A protein surface that mixes helices, strands and loops poses a chemical problem: a binder must cover its oily patches while replacing the water stripped from its charged and polar groups. Here the surface belonged to excinuclease ABC subunit C from Cytophagales, possibly a single domain of it, and the binder was a nanobody. Every structure and binding effect described here came from computation rather than measurement.

Target sequence: MDTFTVYILYSPTIDKFYIGYTSNIEQRLHFHNDSDKNKIWTKRGQPWEVFFTIQGLHKSQALKIEKYIKRMKSKKHIQELPNNPKSVEELKVKFR

Starting nanobody: EVQLVESGGGLVQPGGSLRLSCAASGRTFSTNSMGWFRQAPGQEREFVALIYLRVGYTDYSDSAKGRFTISRDNAKNTVYLQMNSLKPEDTGVYFCAATRFTRGYKRYWGQGTQVTVSS

Predicted starting complex, target first:
């Protein structure tokens, strides 16, 4: 069963969040932290740590949720996600 | 406050193995991840391995992949680092680290345990 995860990483190095989606979170985390393969701006923030995940999504659902979280543009809203499981379930329903 | 106590360091020959332990105590219920860093004399502390306690994901440095394994004991608030195929380059002080996000990012450190790999 192909399921997708929306993931949120945190970099203490640059004090920033990164939001993405993947069908293989451990492989994706390795990419963000691989100094030889990662040539994008996320390299400056290594090491990245998993902050939060939303699992069990269809691909289109994951894309829509990822886009929604990116548009929040607020550390405070992102930081609150783990403490607001009802809000997370509402997103899953909204973008079902 | 989280307290971390490492054990299992020692002197070992190249190619040998060691198993490090890190026991966490105190307010451990909000800990997001635990892992290992190491520091050789005259060098910066470097990442070795990390495990995310809620989901079980692991991450390794390039130097640790394939040789080291991080694991946890769910009942004991303890993480382990199994180190195989040890090389002289692995010599250093190994520090346990724990991370939480409850009131902003906070990292806690143990006192460290010495690992010496020499022929």
């Amino acid at each position: 069963m192909d399921t997708f995860t929306v993931y949120i990483l945190y970099s203490p190095t640059i004090d920033k969040f990164y939001i993405g989606y993947t069908s293989n979170i451990e492989q994706r985390l390795h990419f963000h932290n691989d100094s030889d393969k990662n040539k994008i701006w996320t390299k400056r923030g290594q090491p990245w740590e998993v902050f939060f995940t939303i699992q069990g999504l269809h691909k289109s659902q994951a894309l829509k949720i990822e886009k929604y979280i990116k548009r929040m543009k607020s550390k405070k809203h992102i930081q609150e996600l783990p403490n607001n499981p009802k809000s997370v379930e509402e997103l899953k329903v909204k973008f079902r | 406050e989280v307290q971390l106590v490492e054990s299992g360091g020692g002197l070992v020959q190249p190619g040998g193995s060691l198993r490090l332990s890190c026991a966490a105590s105190g307010r451990t219920f909000s800990t997001n991840s635990m892992g290992w860093f190491r520091q050789a004399p005259g060098q910066e502390r470097e990442f070795v391995a990390l495990i995310y306690l809620r989901v079980g994901y692991t991450d390794y440095s390039d130097s640790a992949k394939g040789r080291f394994t991080i694991s946890r004991d769910n009942a004991k608030n303890t993480v382990y680092l199994q180190m195989n195929s040890l090389k002289p380059e692995d010599t250093g002080v190994y520090f346990c680290a724990a991370t939480r996000f409850t009131r902003g990012y906070k990292r806690y450190w143990g006192q460290g345990t010495q690992v010496t790999v020499s022929s």

Residues were numbered sequentially along each chain, without an antibody numbering scheme. All mutations were in the nanobody, whose starting version, the first lead, could not be placed reliably on the target.

Trial 1 combined p.Tyr52Lys in CDR2 with p.Tyr105Val in CDR3, removing aromatic rings that had no assignable partners. Per the model, the pair probably impaired recognition of the target. The variant also lacked a reliable placement, so contacts offered no explanation.

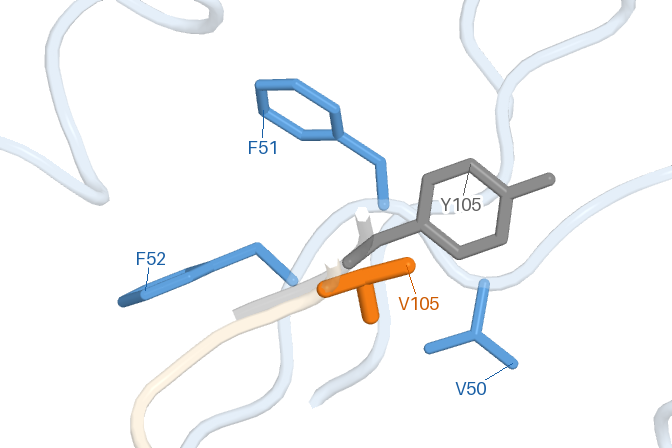
p.Tyr105Val near target Val50, Phe51 and Phe52, with the old side chain gray, the new one orange and target residues blue. In every panel, a dashed line is a polar contact in that particular model; the description keeps to bonds found in a majority of the models.

Trial 2 made p.Tyr52Glu and p.Tyr57Met in CDR2 and p.Phe101Pro in CDR3, all at sites without known contacts. Carrying these, the binder was predicted to bind less well than the current lead. Its position stayed uncertain, and no single mutation could be blamed.

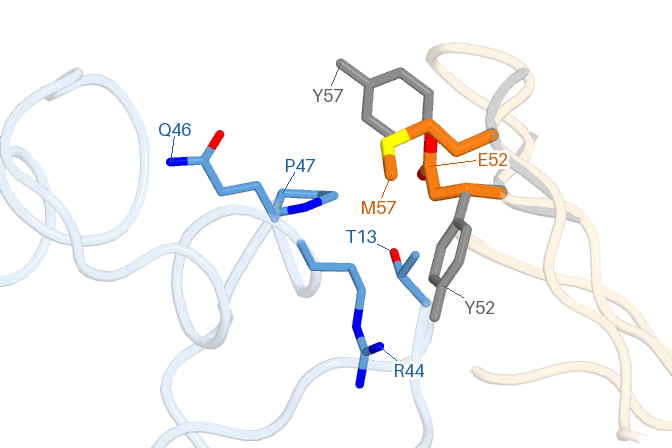
p.Tyr57Met and p.Tyr52Glu with target Thr13, Arg44, Gln46 and Pro47.

Trial 3 tested p.Phe101Arg alone, exchanging a ring with no established partner for a positive charge. This was likely a setback in the model. No trustworthy interface emerged to show why.

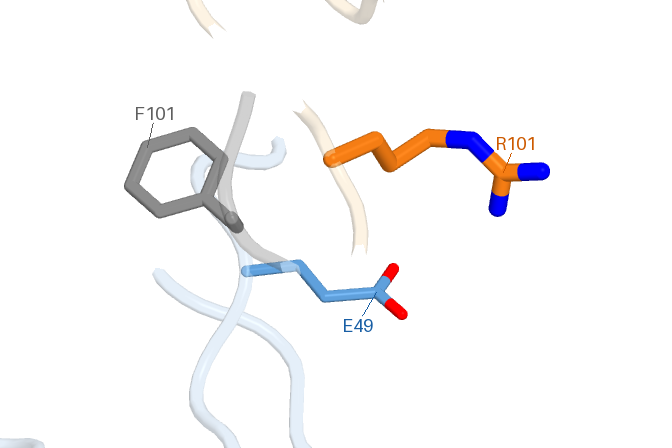
p.Phe101Arg near target Glu49.

Trial 4 joined p.Val55Phe and p.Tyr57Gln in CDR2 to p.Arg107Glu, a charge reversal in CDR3. None of the old residues had defined contacts. The calculation suggested poorer recognition, and the binding geometry remained unresolved.

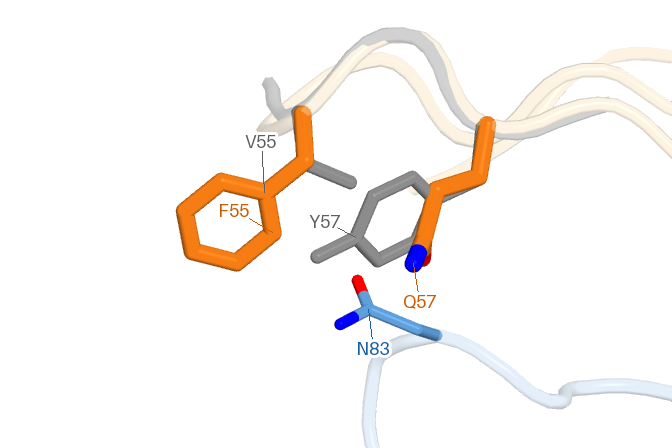
p.Tyr57Gln and p.Val55Phe with target Asn83.

Trial 5 introduced p.Asn32Val in CDR1, replacing an amide whose partners were unknown with a hydrophobic branch. Predicted binding fell below that of the current lead. Valine cannot hydrogen-bond through its side chain, but no dependable structure tied the result to that.

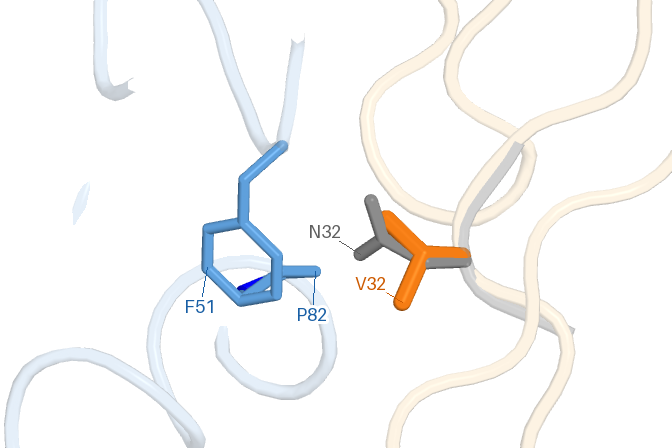
p.Asn32Val near target Phe51 and Pro82.

Trial 6 paired p.Tyr52Phe with p.Tyr105Ala, deleting a hydroxyl and a whole ring, neither yet assigned a contact. The pair was likely a step backward in predicted binding. The complex was again too uncertain to interpret.

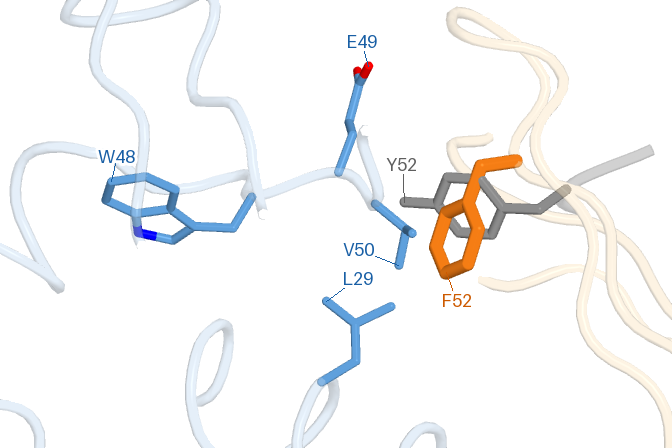
p.Tyr52Phe beside target Leu29, Trp48, Glu49 and Val50.

Trial 7 made p.Ser33Ala in CDR1 and p.Phe101Leu, trimming residues with no identified partners. Per the model, recognition probably suffered. The nanobody still found no settled position.

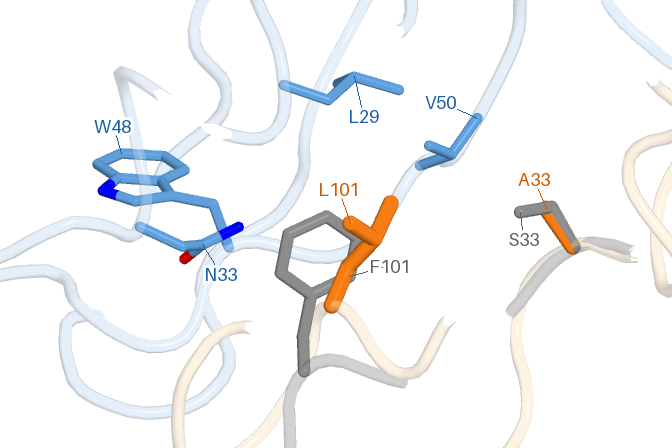
p.Phe101Leu and p.Ser33Ala with target Leu29, Asn33, Trp48 and Val50.

Trial 8 tested p.Thr99Asn in CDR3, where the threonine's contacts were undetermined. With this longer polar side chain, the binder was computed to bind worse than the current lead. No credible contacts accounted for the drop.

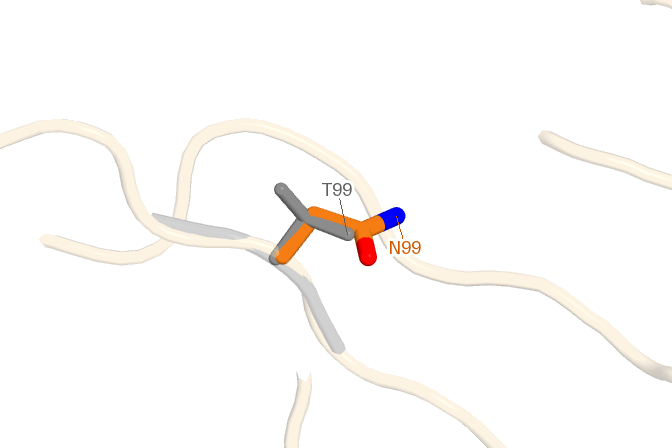
p.Thr99Asn, with no target residue close enough to be drawn.

Trial 9 combined p.Val55Ile with p.Thr99Ser, adding a carbon at one site and removing one at the other, neither with established contacts. The pair was likely an improvement in predicted binding and became the current lead. A defined interface appeared, with Ile55 resting against target Val50 and Ser99 hydrogen-bonding to target Glu49. Better hydrophobic contact and a less crowded hydroxyl were both plausible reasons, but their effects could not be separated.

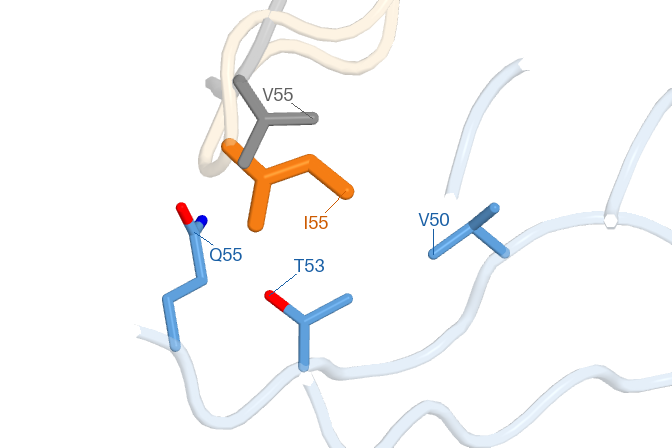
p.Val55Ile beside target Val50, Thr53 and Gln55.

Trial 10 made p.Leu50Met, p.Ile55Thr and p.Tyr57Ser in CDR2. Leu50 had grazed target Glu49 and Ile55 had covered target Val50, while Tyr57 had lain against the target's helical Ile25 and Glu26 and hydrogen-bonded to its Gln55. Per the model, the set probably impaired recognition severely. The defined interface vanished, perhaps because small polar side chains covered the hydrophobic patch poorly.

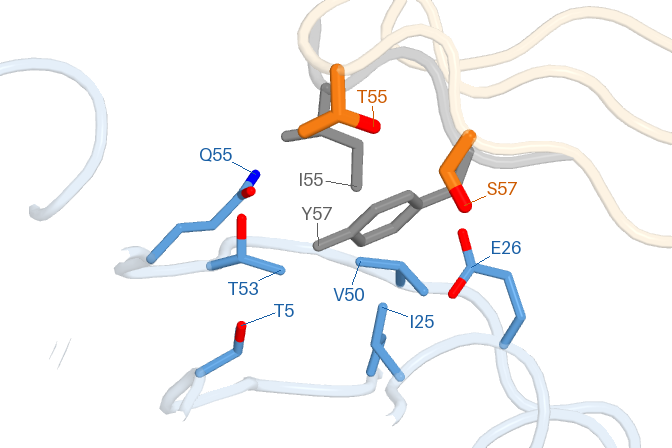
p.Tyr57Ser and p.Ile55Thr overlaid on the earlier complex, near target Ile25, Glu26, Val50 and Gln55.

Trial 11 returned to p.Phe101Arg, now that Phe101 sat against target Tyr10 and Phe51. Carrying it, the binder was predicted to bind far worse than the current lead. It could no longer be placed reliably, suggesting that this version depended on the aromatic contact.

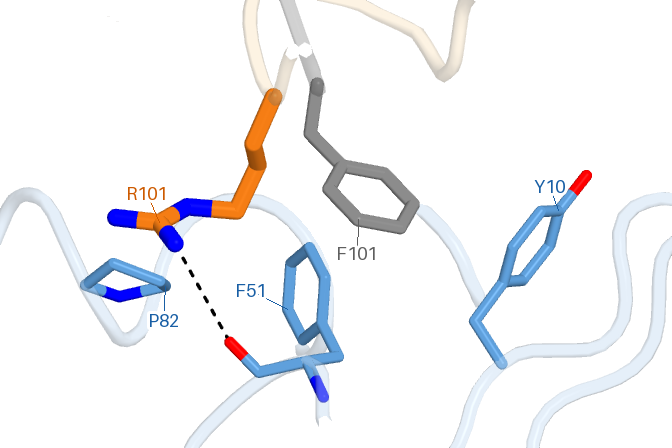
p.Phe101Arg beside target Tyr10, Phe51 and Pro82.

Trial 12 made the conservative mutations p.Ser33Thr, p.Asp59Glu (CDR2) and p.Arg107Lys. Ser33 had hydrogen-bonded to target Glu49, Arg107 had formed a salt bridge with the same glutamate, and Asp59 had touched target Leu29. The set was likely a major setback in the model. The placement became uncertain although every charge was preserved, so side-chain length and shape presumably mattered somewhere among these sites.

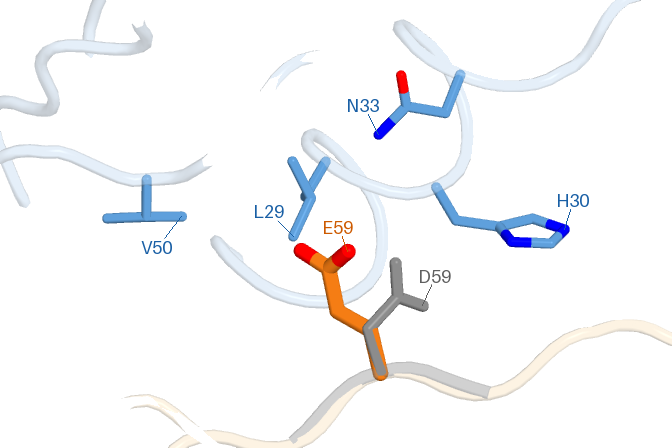
p.Asp59Glu overlaid on the earlier complex, near target Leu29, His30, Asn33 and Val50.

Trial 13 combined p.Leu50Asp, p.Tyr57Pro and p.Phe101Leu. The old residues had respectively brushed target Glu49, engaged target Ile25, Glu26 and Gln55, and leaned on target Tyr10 and Phe51. The calculation pointed to much poorer recognition, with no dependable interface left. Aspartate may have repelled Glu49, proline may have distorted CDR2, or leucine may have filled the aromatic site poorly.

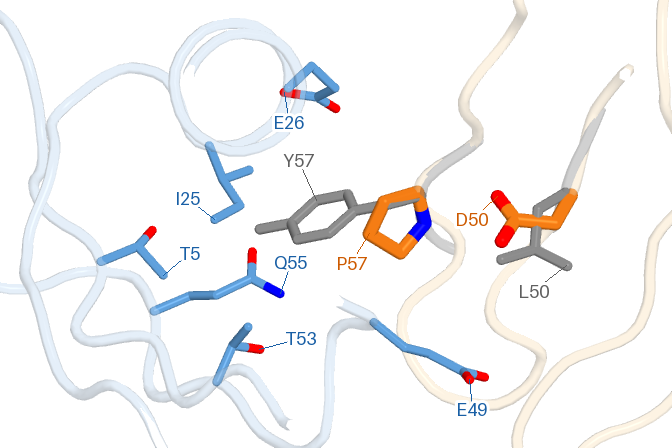
p.Tyr57Pro and p.Leu50Asp overlaid on the earlier complex, near target Ile25, Glu26, Glu49 and Gln55.

Trial 14 tested p.Tyr57Ile alone, replacing the ring that met target Ile25 and Glu26 and hydrogen-bonded to target Gln55. Carrying it, the binder improved in predicted binding and became the current lead. Ile57 kept both helix contacts but gave up the Gln55 bond. New hydrogen bonds joined the binder's Thr58 backbone to target Glu26 and its framework Asp62 to target His30. A compact hydrophobic branch may have let this part of the nanobody sit better against the helix.

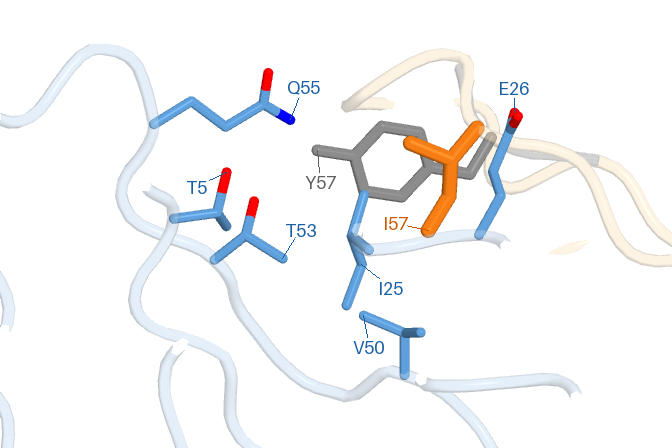
p.Tyr57Ile among target Ile25, Glu26, Val50 and Gln55.

Trial 15 applied p.Phe101Arg to this lead, in which Phe101 still contacted target Tyr10 and Phe51. It was likely a large setback in predicted binding. Arg101 lay against target Phe51 and Pro82, away from Tyr10. The binder's Phe37, Leu50 and Asp59 gained contacts with target Pro47, Glu49 and Asn33, respectively. However, its Tyr105 lost both contact with target Pro12 and a hydrogen bond to target Glu49, and the losses apparently outweighed the gains.

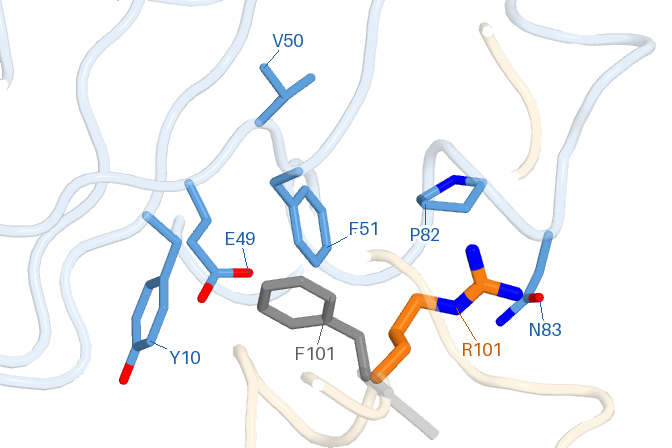
p.Phe101Arg among target Tyr10, Phe51, Pro82 and Asn83.

Trial 16 made p.Arg107His, at the residue that formed a salt bridge with target Glu49. Per the model, this probably damaged recognition badly. No reliable complex remained. Histidine is shorter and mostly uncharged, so it presumably could not maintain the bridge.

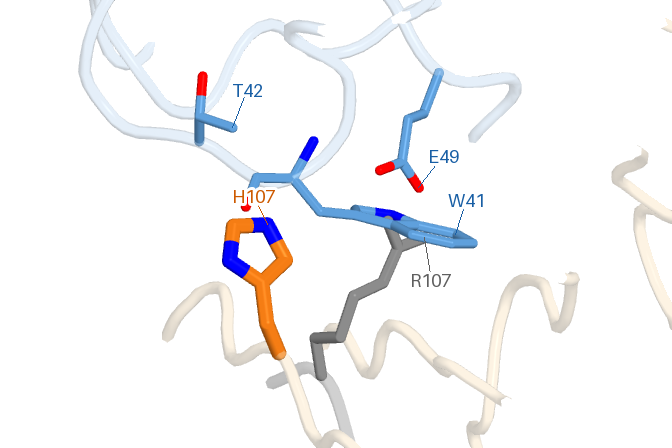
p.Arg107His near target Trp41, Thr42 and Glu49.

Trial 17 combined p.Phe29Ser in CDR1, p.Thr58Ser in CDR2 and p.Phe101Arg. Phe29 had made no consistent target contact, Thr58 had hydrogen-bonded to target Glu26 through backbone and side chain, and Phe101 had rested on target Tyr10 and Phe51. Carrying these, the binder was predicted to bind better and became the current lead. Ser29 had no steady partner either, and Ser58 only skimmed Glu26. Arg101 lay along target Phe51 and Pro82 and hydrogen-bonded to the Phe51 backbone.

Elsewhere, the binder's Phe47 and Leu50 settled against target Pro47 and Glu49, and its Asp59 bonded to target Asn33. Hydrogen bonds from binder Ser33 and Ser99 to Glu49, and from Asp62 to His30, disappeared. Since p.Phe101Arg alone had hurt this same lead, one or both serines probably allowed a fit that accommodated arginine while preserving Tyr105's contacts.

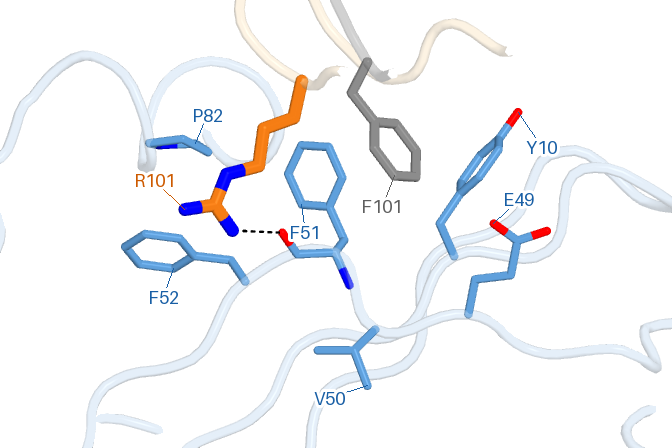
p.Phe101Arg among target Tyr10, Val50, Phe51 and Pro82.

Trial 18 paired p.Arg101Tyr with p.Arg107Tyr. Arg101 had engaged target Phe51 and Pro82, and Arg107 had supplied the salt bridge to target Glu49. The pair was likely a severe setback in the model, and the interface became undefined. Losing the charge at 107 could have sufficed, as histidine had suggested, so tyrosine at 101 could not be judged separately.

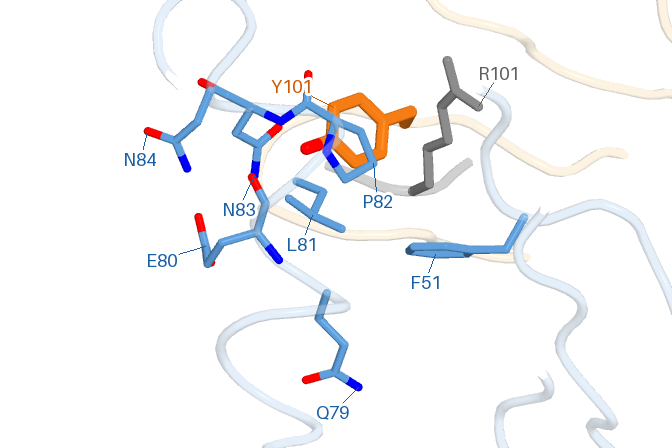
p.Arg101Tyr overlaid on the earlier complex, near target Phe51, Gln79, Pro82 and Asn83.

Trial 19 made p.Tyr52Ile and p.Gly104Thr (CDR3). Tyr52 had spanned target Leu29, Glu49 and Val50 and hydrogen-bonded to the Val50 backbone, while Gly104 had just reached target Phe51 and Gln79. The calculation indicated far weaker recognition, without a trustworthy placement. Isoleucine lacked the ring and hydroxyl, and threonine may have crowded the loop; either could have been responsible.

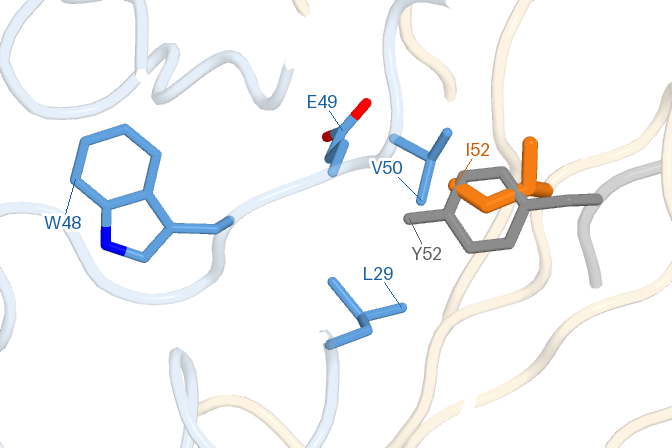
p.Tyr52Ile beside target Leu29, Trp48, Glu49 and Val50.

The best design was that of trial 17, carrying p.Phe29Ser, p.Val55Ile, p.Tyr57Ile, p.Thr58Ser, p.Thr99Ser and p.Phe101Arg. Its interface was modelled with confidence, and its predicted binding far exceeded that of the start.

Final nanobody: EVQLVESGGGLVQPGGSLRLSCAASGRTSSTNSMGWFRQAPGQEREFVALIYLRIGISDYSDSAKGRFTISRDNAKNTVYLQMNSLKPEDTGVYFCAASRRTRGYKRYWGQGTQVTVSS

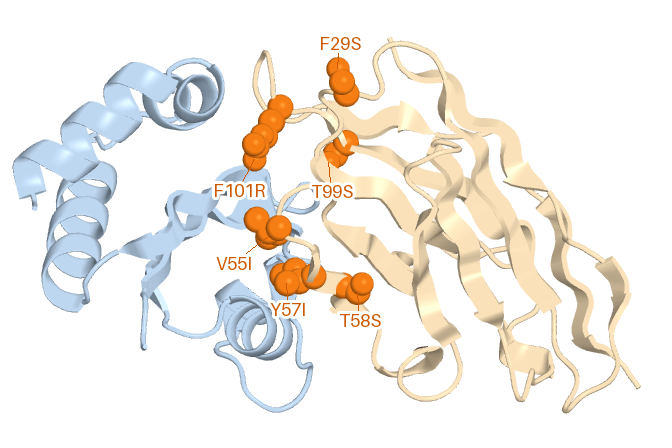
The final complex, with the target pale blue, the binder pale orange and side chains that differ from the start as orange spheres.

The predictions favored a binder centered on the target strand running through Glu49, Val50 and Phe51. Glu49 called for a long positive side chain, supplied by binder Arg107. The strand's backbone took hydrogen bonds from binder Asn32, Tyr52 and Arg101. Tyrosine suited binder position 52, covering target Leu29 and Val50, and position 105, covering target Tyr10, Pro12 and Phe51 while bonding to Glu49. Branched hydrophobic residues suited positions 55 and 57, against target Val50 and Ile25.

At the rim, binder Phe47 covered target Pro47, while Asp59, Asp62 and the Thr102 backbone hydrogen-bonded to target Asn33, Ser35 and Asn83, respectively, although Asp62 sat near the like-charged target Asp34. The predictions disfavored histidine at 107 and, less certainly because the mutations came in groups, other replacements there, loss of either tyrosine, and polar residues at 55 and 57. Arginine at 101 was favored only alongside the serines at 29 and 58, and without them phenylalanine was preferred.